# Nanobody design against a Paenibacillus phosphoserine phosphatase

The target was a phosphoserine phosphatase from Paenibacillus, a type of enzyme that removes phosphate from phosphoserine. Its site combined a helix bearing charged and polar side chains, a neighboring strand, and loops with exposed hydrophobic residues.

Target sequence: MKPFAFLSDFDGTLSQRDFYHLMIDRFFPEWGNQFYQDWKKTKKINVEFLNIIFGKLNLTEEQLLDEIRKIPLTPGAIEFVNEVQARGGDFYIVSAGTSWYIERLLQVLEIPNVTVISMPAVHENGALRIAPDTANPFFSEVFGLDKRKVLEDIRGRYRTVLFAGDSEPDLEAAKAADIAFARGELRELLKRDGVSHVPVDDYHAISGYLNNNGWPE

Starting nanobody (VHH) sequence: DVQLVESGGGLVQPGGSLRLSCAASGRITRFNPFGWFRQAPGKAREFVVAISGDGLKYDAVSLEGRFTISRDNAKNTVYLQINSLRPEDTAVYYCASERFGYGIIRQPEDSYDYWGQGTLVTVSS

Predicted complex (target, then binder):
Amino acid sequence: MKPFAFLSDFDGTLSQRDFYHLMIDRFFPEWGNQFYQDWKKTKKINVEFLNIIFGKLNLTEEQLLDEIRKIPLTPGAIEFVNEVQARGGDFYIVSAGTSWYIERLLQVLEIPNVTVISMPAVHENGALRIAPDTANPFFSEVFGLDKRKVLEDIRGRYRTVLFAGDSEPDLEAAKAADIAFARGELRELLKRDGVSHVPVDDYHAISGYLNNNGWPE
Amino acid sequence: DVQLVESGGGLVQPGGSLRLSCAASGRITRFNPFGWFRQAPGKAREFVVAISGDGLKYDAVSLEGRFTISRDNAKNTVYLQINSLRPEDTAVYYCASERFGYGIIRQPEDSYDYWGQGTLVTVSS
Repeated sequence: MKPFAFLSDFDGTLSQRDFYHLMIDRFFPEWGNQFYQDWKKTKKINVEFLNIIFGKLNLTEEQLLDEIRKIPLTPGAIEFVNEVQARGGDFYIVSAGTSWYIERLLQVLEIPNVTVISMPAVHENGALRIAPDTANPFFSEVFGLDKRKVLEDIRGRYRTVLFAGDSEPDLEAAKAADIAFARGELRELLKRDGVSHVPVDDYHAISGYLNNNGWPE
Repeated sequence: DVQLVESGGGLVQPGGSLRLSCAASGRITRFNPFGWFRQAPGKAREFVVAISGDGLKYDAVSLEGRFTISRDNAKNTVYLQINSLRPEDTAVYYCASERFGYGIIRQPEDSYDYWGQGTLVTVSS
């Protein structure tokens, strides 16, 4: 049994901004922002929403890679991934978006040995289309990926499972983790549900908490 | 629930080429990641190449680009092209996949859930 796993959401947690927001601001600032606001009135951000935004792209893979290089990472993110691994932990990225941009970012940054669990996408005709497998046991009709089922599936390999997230798709995984670190909306959701968590603004704060309170062994 | 069957191994001359196949069946889609590993006599099994669910390819730097992974989604089959074969490439070659069906899992070996039985490649000295 391994000492611990650290599971992190990507968009808005390991990165400062959702990739779809970056694409909206860059390529569809008027239409995309209005569409996002209208969508949120009655629906959750899900695979359908993402495929509408990413489906409007007209970018080569090389042009997409250029946009991926611009993804702003949360302060302390790279250092924290390295520290988790140096302490014998495994780092997982669990994302309701797509692996397509996450894996390419990890290659550009030369960050090895991070497991990414997210939906694949197809690049066709300048656009990205997320390809969910609805028969996959980790599929979520609401969010695309059931992060709690992922967490519970790997839990048996580790003495301790930690989780970091920022928003509603992270809620159930955060409830199931041994320690939950929360940014943004997730703080309010966990507080409302009476769930113990550590509010943080960045990965320096997460590292600081573990240094002060002990890293899992 | 998932079965992987390697084929295409055999005896080859140094400098030659060989293509191995991995036929996948069961609950497998074109988006499942696949890896090739090898195990030489008396050595640990080692990573060779992988392909992610979205087509991103990885290879072991020490193999100098001589090993290429590809897939044929219509046949549910993954291939390993081996070029410029050397006697040190003599090994049993294994195909592997993981059960998540999401994203990339490459190195380490314990990230893969399904394994074939292997196919032997022998490079004459």

Residues are numbered sequentially along each chain, without an antibody numbering scheme. All structures and binding effects here were computed predictions, not experimental findings. Each candidate made one or more replacements in the nanobody and was compared with the baseline, the best design up to that point.

## 1. Tyrosine 58 to lysine

The first candidate changed tyrosine 58 to lysine in CDR2, where the ring had rested against target Gln107. Set against the baseline, its predicted binding was far inferior, and it was dropped.

No reliable complex emerged. A flexible, charged chain was probably a poor substitute for a flat ring beside the target helix.

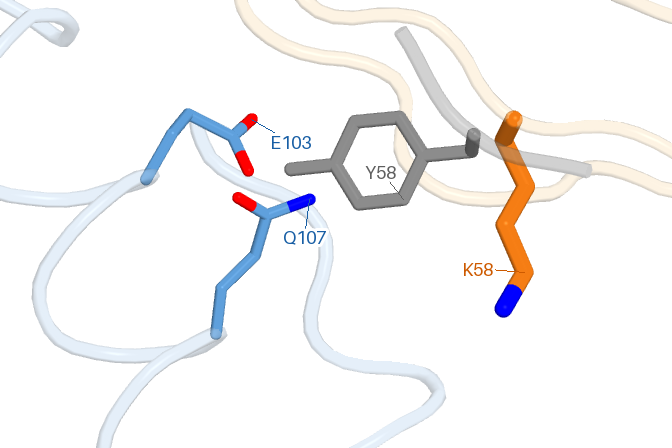
Tyrosine 58 to lysine near target Glu103 and Gln107, with the old side chain gray, the new one orange and target residues blue. These views use one predicted model apiece and draw its polar contacts as dashes; some don't hold up in repeat predictions, and the text doesn't count them.

## 2. Phenylalanine 100 to serine

In CDR3, phenylalanine 100 was changed to serine. The ring had lain against target Ile117 and Phe138, while its backbone hydrogen-bonded to Asn136. The replacement amounted to a large downgrade in predicted binding and was discarded.

The nanobody could not be placed with confidence. The starting pose likely depended on covering that hydrophobic patch, which serine was too small and polar to do.

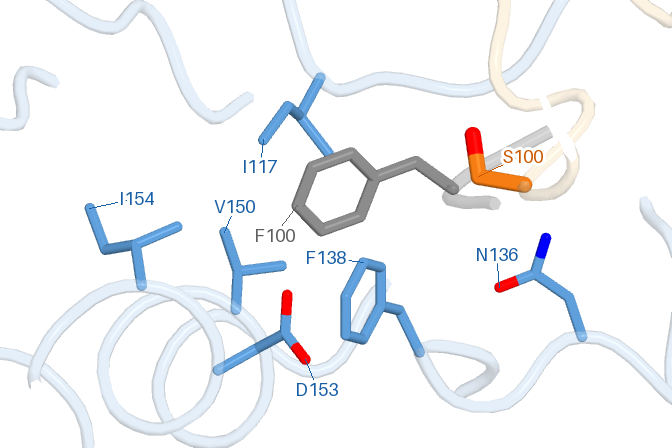
Phenylalanine 100 to serine near target Ile117, Asn136 and Phe138.

## 3. Phenylalanine 100 to tryptophan

Changing phenylalanine 100 to tryptophan put a larger ring in place of the one touching target Ile117 and Phe138. No appreciable effect on affinity was expected, so the baseline stood.

Tryptophan kept the old contacts, reached target Ile154, and touched and hydrogen-bonded to Asp153. Binder Tyr102 also gained a backbone hydrogen bond with target Ser118. The patch apparently accepted either ring, though the extra contacts brought no clear benefit.

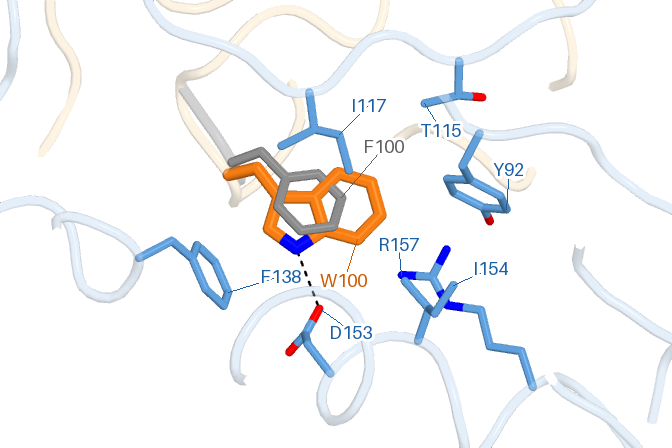
Phenylalanine 100 to tryptophan near target Ile117, Phe138, Asp153 and Ile154.

## 4. Arginine 27 to threonine, lysine 57 to tyrosine, tyrosine 58 to phenylalanine

This candidate combined arginine 27 to threonine in CDR1 with lysine 57 to tyrosine and tyrosine 58 to phenylalanine in CDR2. The arginine had formed a salt bridge with target Asp133 and a hydrogen bond to the Ala135 backbone. The lysine had grazed target Gln107, and the tyrosine had leaned on it. Together the replacements greatly weakened predicted binding and were not kept.

There was no dependable pose to inspect. Two positive charges had gone and the rings beside the helix had changed, but no single replacement could be blamed.

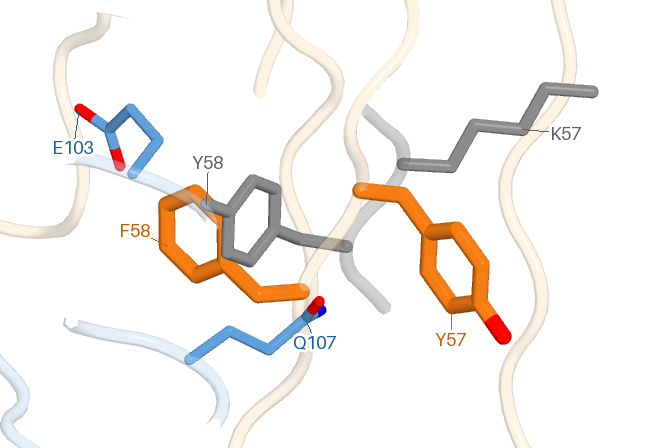
Lysine 57 to tyrosine and tyrosine 58 to phenylalanine near target Glu103 and Gln107.

## 5. Glycine 101 to isoleucine

Glycine 101, a CDR3 residue that only brushed target Pro120 and Asn136, became isoleucine. Predicted binding was indistinguishable from that of the baseline, which stayed in place.

The isoleucine met target Ile117, binder Phe100 reached target Pro137, and binder Tyr102 hydrogen-bonded to target Asn136. However, binder Arg27 and Arg99 lost their salt bridges to target Asp133 and Asp153, with Arg99 also leaving the like-charged target Arg157. Gains and losses may have canceled.

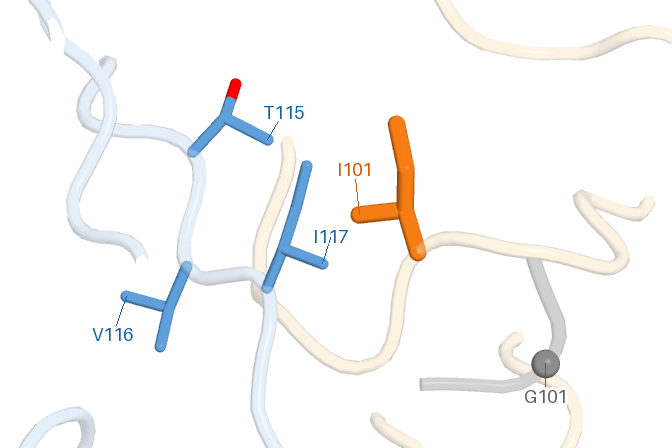
Glycine 101 to isoleucine near target Thr115, Val116 and Ile117, with the old binder laid onto the new pose.

## 6. Isoleucine 104 to arginine

Next came isoleucine 104 to arginine, at a CDR3 position in light contact with target Glu103, Thr115 and Val116. This counted as a downgrade in modelled binding and was set aside.

Arginine lay against target Glu103 and Val116 and formed a salt bridge with the glutamate, while binder Asp110 lost its bridge to target Lys2. The long side chain may have fitted poorly between helix and strand despite the matching charge.

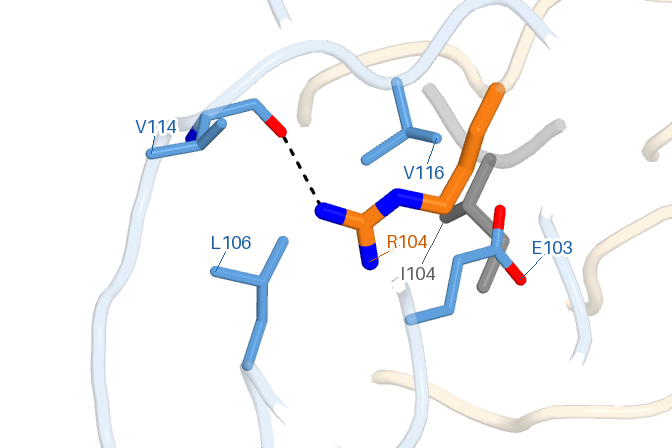
Isoleucine 104 to arginine near target Glu103, Val114 and Val116.

## 7. Aspartate 54 to serine

In CDR2, aspartate 54 was changed to serine. The aspartate had touched target Trp100 and Pro120, hydrogen-bonded to the Trp100 backbone and formed a salt bridge with Arg104. The predicted effect on affinity was beneficial, and this candidate became the baseline.

Serine stayed against target Trp100 and hydrogen-bonded to both Glu103 and Arg104, although binder Arg27 lost its bond to the target Ala135 backbone. A small, neutral residue probably suited this mixed-charge surface better than an acid close to target Glu103.

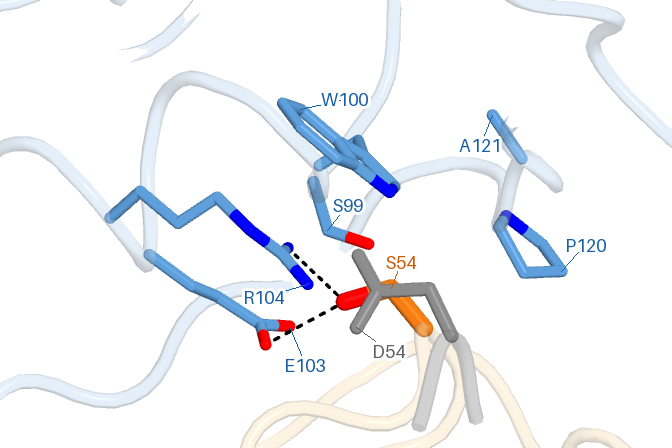
Aspartate 54 to serine near target Trp100, Glu103, Arg104 and Pro120.

## 8. Isoleucine 104 to valine

Changing isoleucine 104 to valine shortened the side chain that had skimmed target Glu103, Thr115 and Val116. The replacement strengthened predicted binding and joined Ser54 in the baseline.

Valine settled against target Thr115. Having one carbon fewer may have let the loop sit more comfortably along the strand.

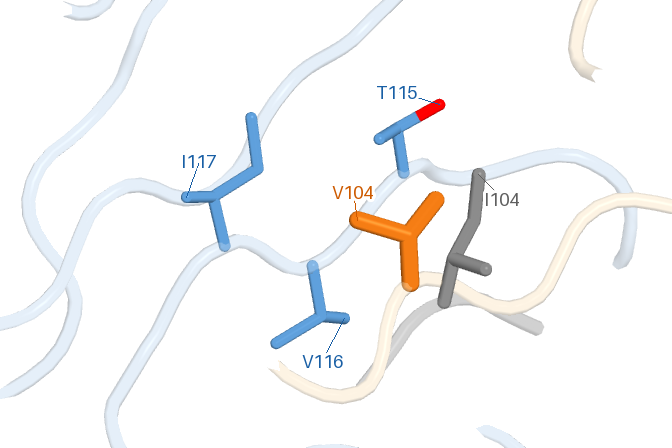
Isoleucine 104 to valine beside target Thr115, Val116 and Ile117.

## 9. Leucine 56 to aspartate, tyrosine 102 to asparagine, arginine 106 to glutamine

This candidate joined leucine 56 to aspartate in CDR2 with tyrosine 102 to asparagine and arginine 106 to glutamine in CDR3. The leucine had covered target Glu103, Arg104 and Gln107, and the tyrosine had spanned Ile117 through Pro120, Asn136 and Leu145. The arginine had touched and hydrogen-bonded to target Thr115 and paired with Asp90, near the like-charged Lys2. Compared with the baseline, computed binding was far poorer, and the set was rejected.

No trustworthy pose was found. Losing two broad contact surfaces was a plausible cause, though the individual effects were not separated.

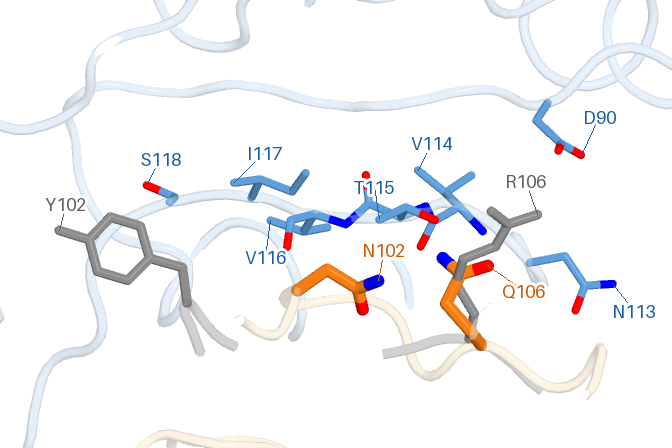
Tyrosine 102 to asparagine and arginine 106 to glutamine near target Asp90, Thr115 and Ser118, with the variant laid onto the earlier design's pose.

## 10. Serine 54 to alanine, valine 104 to leucine, aspartate 110 to proline

The replacements were serine 54 to alanine, valine 104 to leucine and, also in CDR3, aspartate 110 to proline. The serine had touched target Trp100 and hydrogen-bonded to Glu103 and Arg104, the valine had met Thr115, and the aspartate had paired with Lys2. The combination was a steep downgrade in expected binding and went no further.

The modelled placement was uncertain. Lost polar bonds, extra bulk at binder position 104 or proline's constraint on the loop could each have contributed.

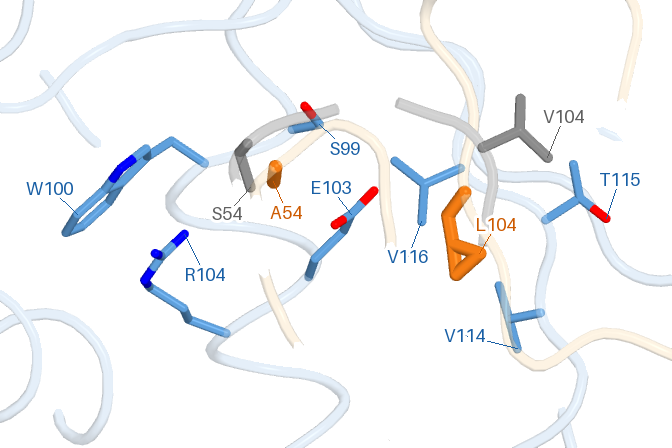
Serine 54 to alanine and valine 104 to leucine near target Trp100, Glu103, Arg104 and Thr115.

## 11. Valine 104 to tyrosine

Valine 104, which rested on target Thr115, was changed to tyrosine. The predicted effect on affinity was strongly detrimental, so valine stayed.

Tyrosine contacted target Glu103 and Val116 and made a backbone hydrogen bond with Val116. Those contacts did not explain the decline, but the earlier arginine and valine results also suggested a preference for a compact side chain.

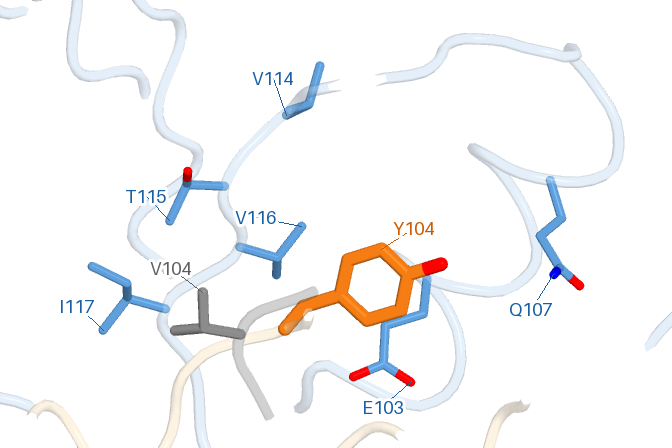
Valine 104 to tyrosine near target Glu103, Thr115 and Val116.

## 12. Glutamate 98 to threonine

Glutamate 98, a CDR3 residue without lasting target contact, was changed to threonine. This left predicted binding essentially as it was, and the replacement was not adopted.

Threonine likewise made no stable contact, and binder Val104 lost its contact with target Thr115. The replaced residue probably contributed little directly to the interface.

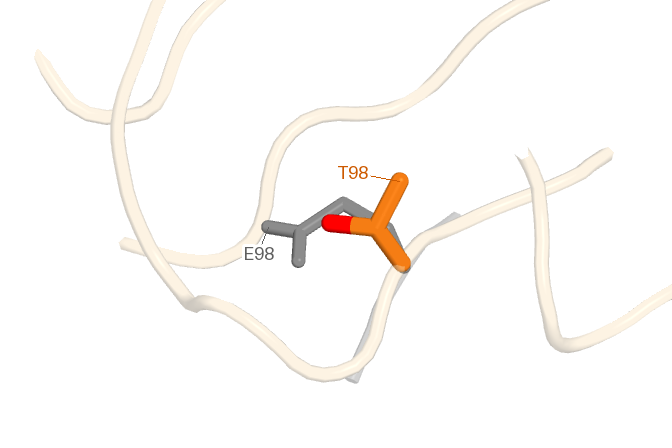
Glutamate 98 to threonine, with no target residue close enough to be drawn.

## 13. Tyrosine 102 to leucine, valine 104 to leucine, aspartate 110 to tyrosine

Here tyrosine 102 to leucine accompanied valine 104 to leucine and aspartate 110 to tyrosine. The tyrosine had covered target Ile117 through Pro120, Asn136 and Leu145, the valine had touched Thr115, and the aspartate had formed a salt bridge with Lys2. The candidate's predicted binding fell far below the baseline's, and it was dropped.

No convincing complex resulted. Leucine may have been unable to match the reach of binder Tyr102, but the other replacements could also have been responsible.

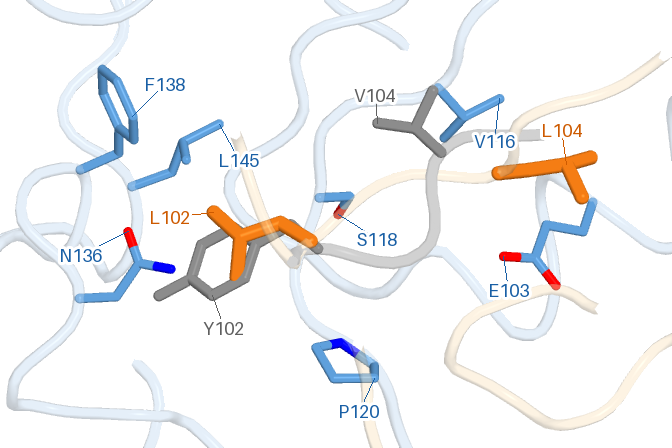
Tyrosine 102 to leucine and valine 104 to leucine near target Val116, Ser118, Pro120 and Leu145.

## 14. Glycine 103 to isoleucine, isoleucine 105 to arginine, arginine 106 to leucine

This candidate altered CDR3 with glycine 103 to isoleucine, isoleucine 105 to arginine and arginine 106 to leucine. The glycine had lain in marginal contact with target Ser99, Glu103, Val116 and Ser118, and the isoleucine with Glu103, Val114 and Thr115. The arginine had bonded to target Asp90 and Thr115, close to Lys2. The set was a large upgrade in predicted binding and became the baseline.

The pose shifted. Binder Ile103 reached target Phe138, and binder Arg105 lay on target Thr115 despite the nearby positive Arg157. Binder Leu106 made no lasting contact.

Elsewhere, binder Arg30 gained a salt bridge with target Glu124, while binder Arg99 lost its bridge to target Asp153. Binder Ser54 traded its earlier hydrogen bonds to target Glu103 and Arg104 for bonds to Ser99 and the Ala121 backbone. The gain probably reflected the new overall fit and could not be assigned to one replacement.

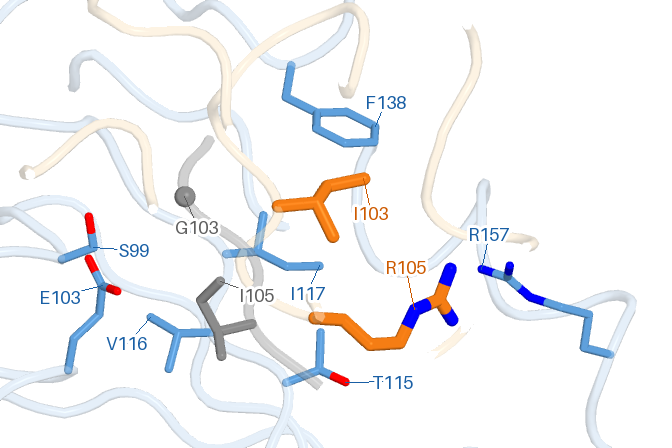
Glycine 103 to isoleucine and isoleucine 105 to arginine near target Thr115, Phe138 and Arg157.

## 15. Serine 54 to glycine, leucine 56 to valine, phenylalanine 100 to aspartate

Serine 54 to glycine was combined with leucine 56 to valine and phenylalanine 100 to aspartate. The serine had touched target Trp100 and bonded to Ser99, Ala121 and, through its backbone, Arg104. The leucine had covered target Glu103, Arg104 and Gln107, and the phenylalanine had lain on Asn136 and Pro137. The expected effect on affinity was negligible, and the baseline was retained.

Glycine kept the backbone bond to target Arg104, valine kept leucine's partners, and aspartate hydrogen-bonded to target Asn136. Binder Lys57 lost its backbone bond to target Gln107. The Phe100 ring may have mattered less now that binder Ile103 covered target Phe138.

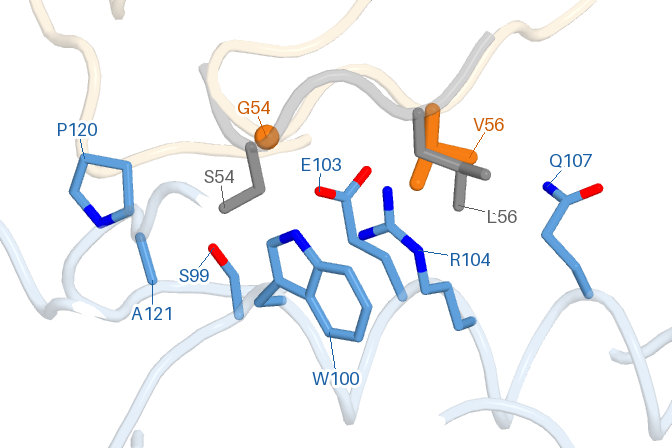
Serine 54 to glycine and leucine 56 to valine near target Trp100, Glu103, Arg104 and Gln107.

## 16. Tyrosine 102 to glycine

Tyrosine 102 was changed to glycine. It had touched target Ser118, Met119, Pro120, Asn136 and Leu145 and hydrogen-bonded to the backbones of Ser118 and Asp133. The replacement sharply weakened modelled binding and was not kept.

Glycine preserved only the backbone bond with target Ser118, and binder Ile103 lost target Phe138. The ring likely both filled this surface and held the neighboring loop in position.

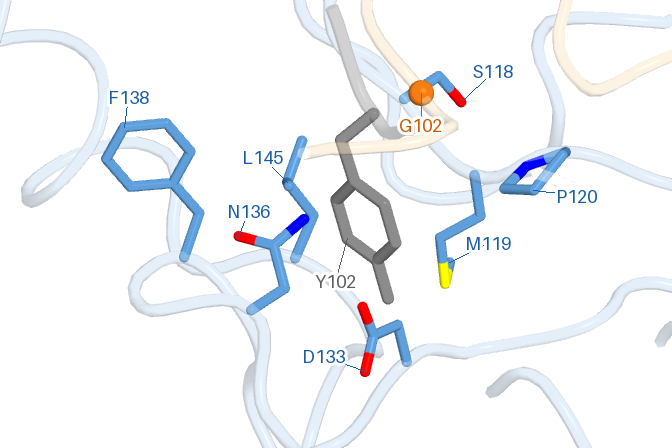
Tyrosine 102 to glycine near target Ser118, Met119, Pro120, Asp133 and Leu145.

## What the predictions favored

The best design was candidate 14, which carried Ser54, Ile103, Val104, Arg105 and Leu106. Its predicted binding was far better than that of the start, and its interface was modelled with confidence.

Final nanobody sequence: DVQLVESGGGLVQPGGSLRLSCAASGRITRFNPFGWFRQAPGKAREFVVAISGSGLKYDAVSLEGRFTISRDNAKNTVYLQINSLRPEDTAVYYCASERFGYIVRLQPEDSYDYWGQGTLVTVSS

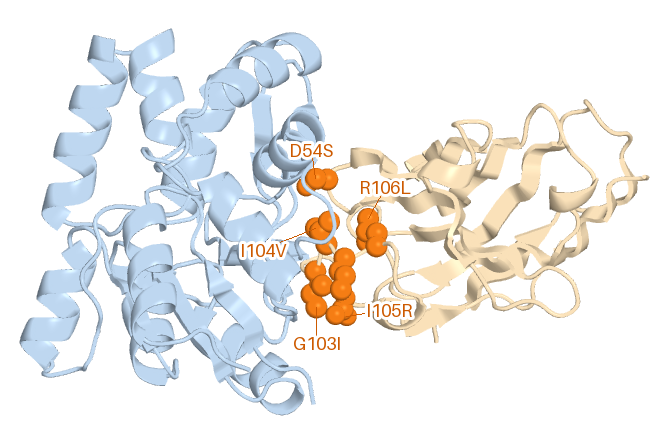
The whole final complex, with the target pale blue, the binder pale orange and side chains that differ from the start as orange spheres.

Along the target's strand and loops, the predictions favored a broad tyrosine ring at binder position 102, covering Ser118 through Pro120 and Leu145. They favored compact valine at binder position 104, which ended up against target Glu103 and Val116 with a backbone bond to the latter. Target Phe138 appeared to need hydrophobic cover, supplied first by binder Phe100 and later by Ile103.

At the target helix, the predictions favored a small, neutral residue at binder position 54. Leucine or valine at 56 covered target Glu103, Arg104 and Gln107, and binder Tyr58 hydrogen-bonded to Glu103 in the final pose. In CDR1, binder Phe31 lay on target Pro120, Val122 and Ala131, and binder Arg30 paired with target Glu124, though neither was varied.

The predictions argued against lysine at binder position 58, long or bulky side chains at 104, removal of the ring at 102, and leaving target Phe138 uncovered. An added salt bridge or hydrogen bond did not by itself improve predicted binding.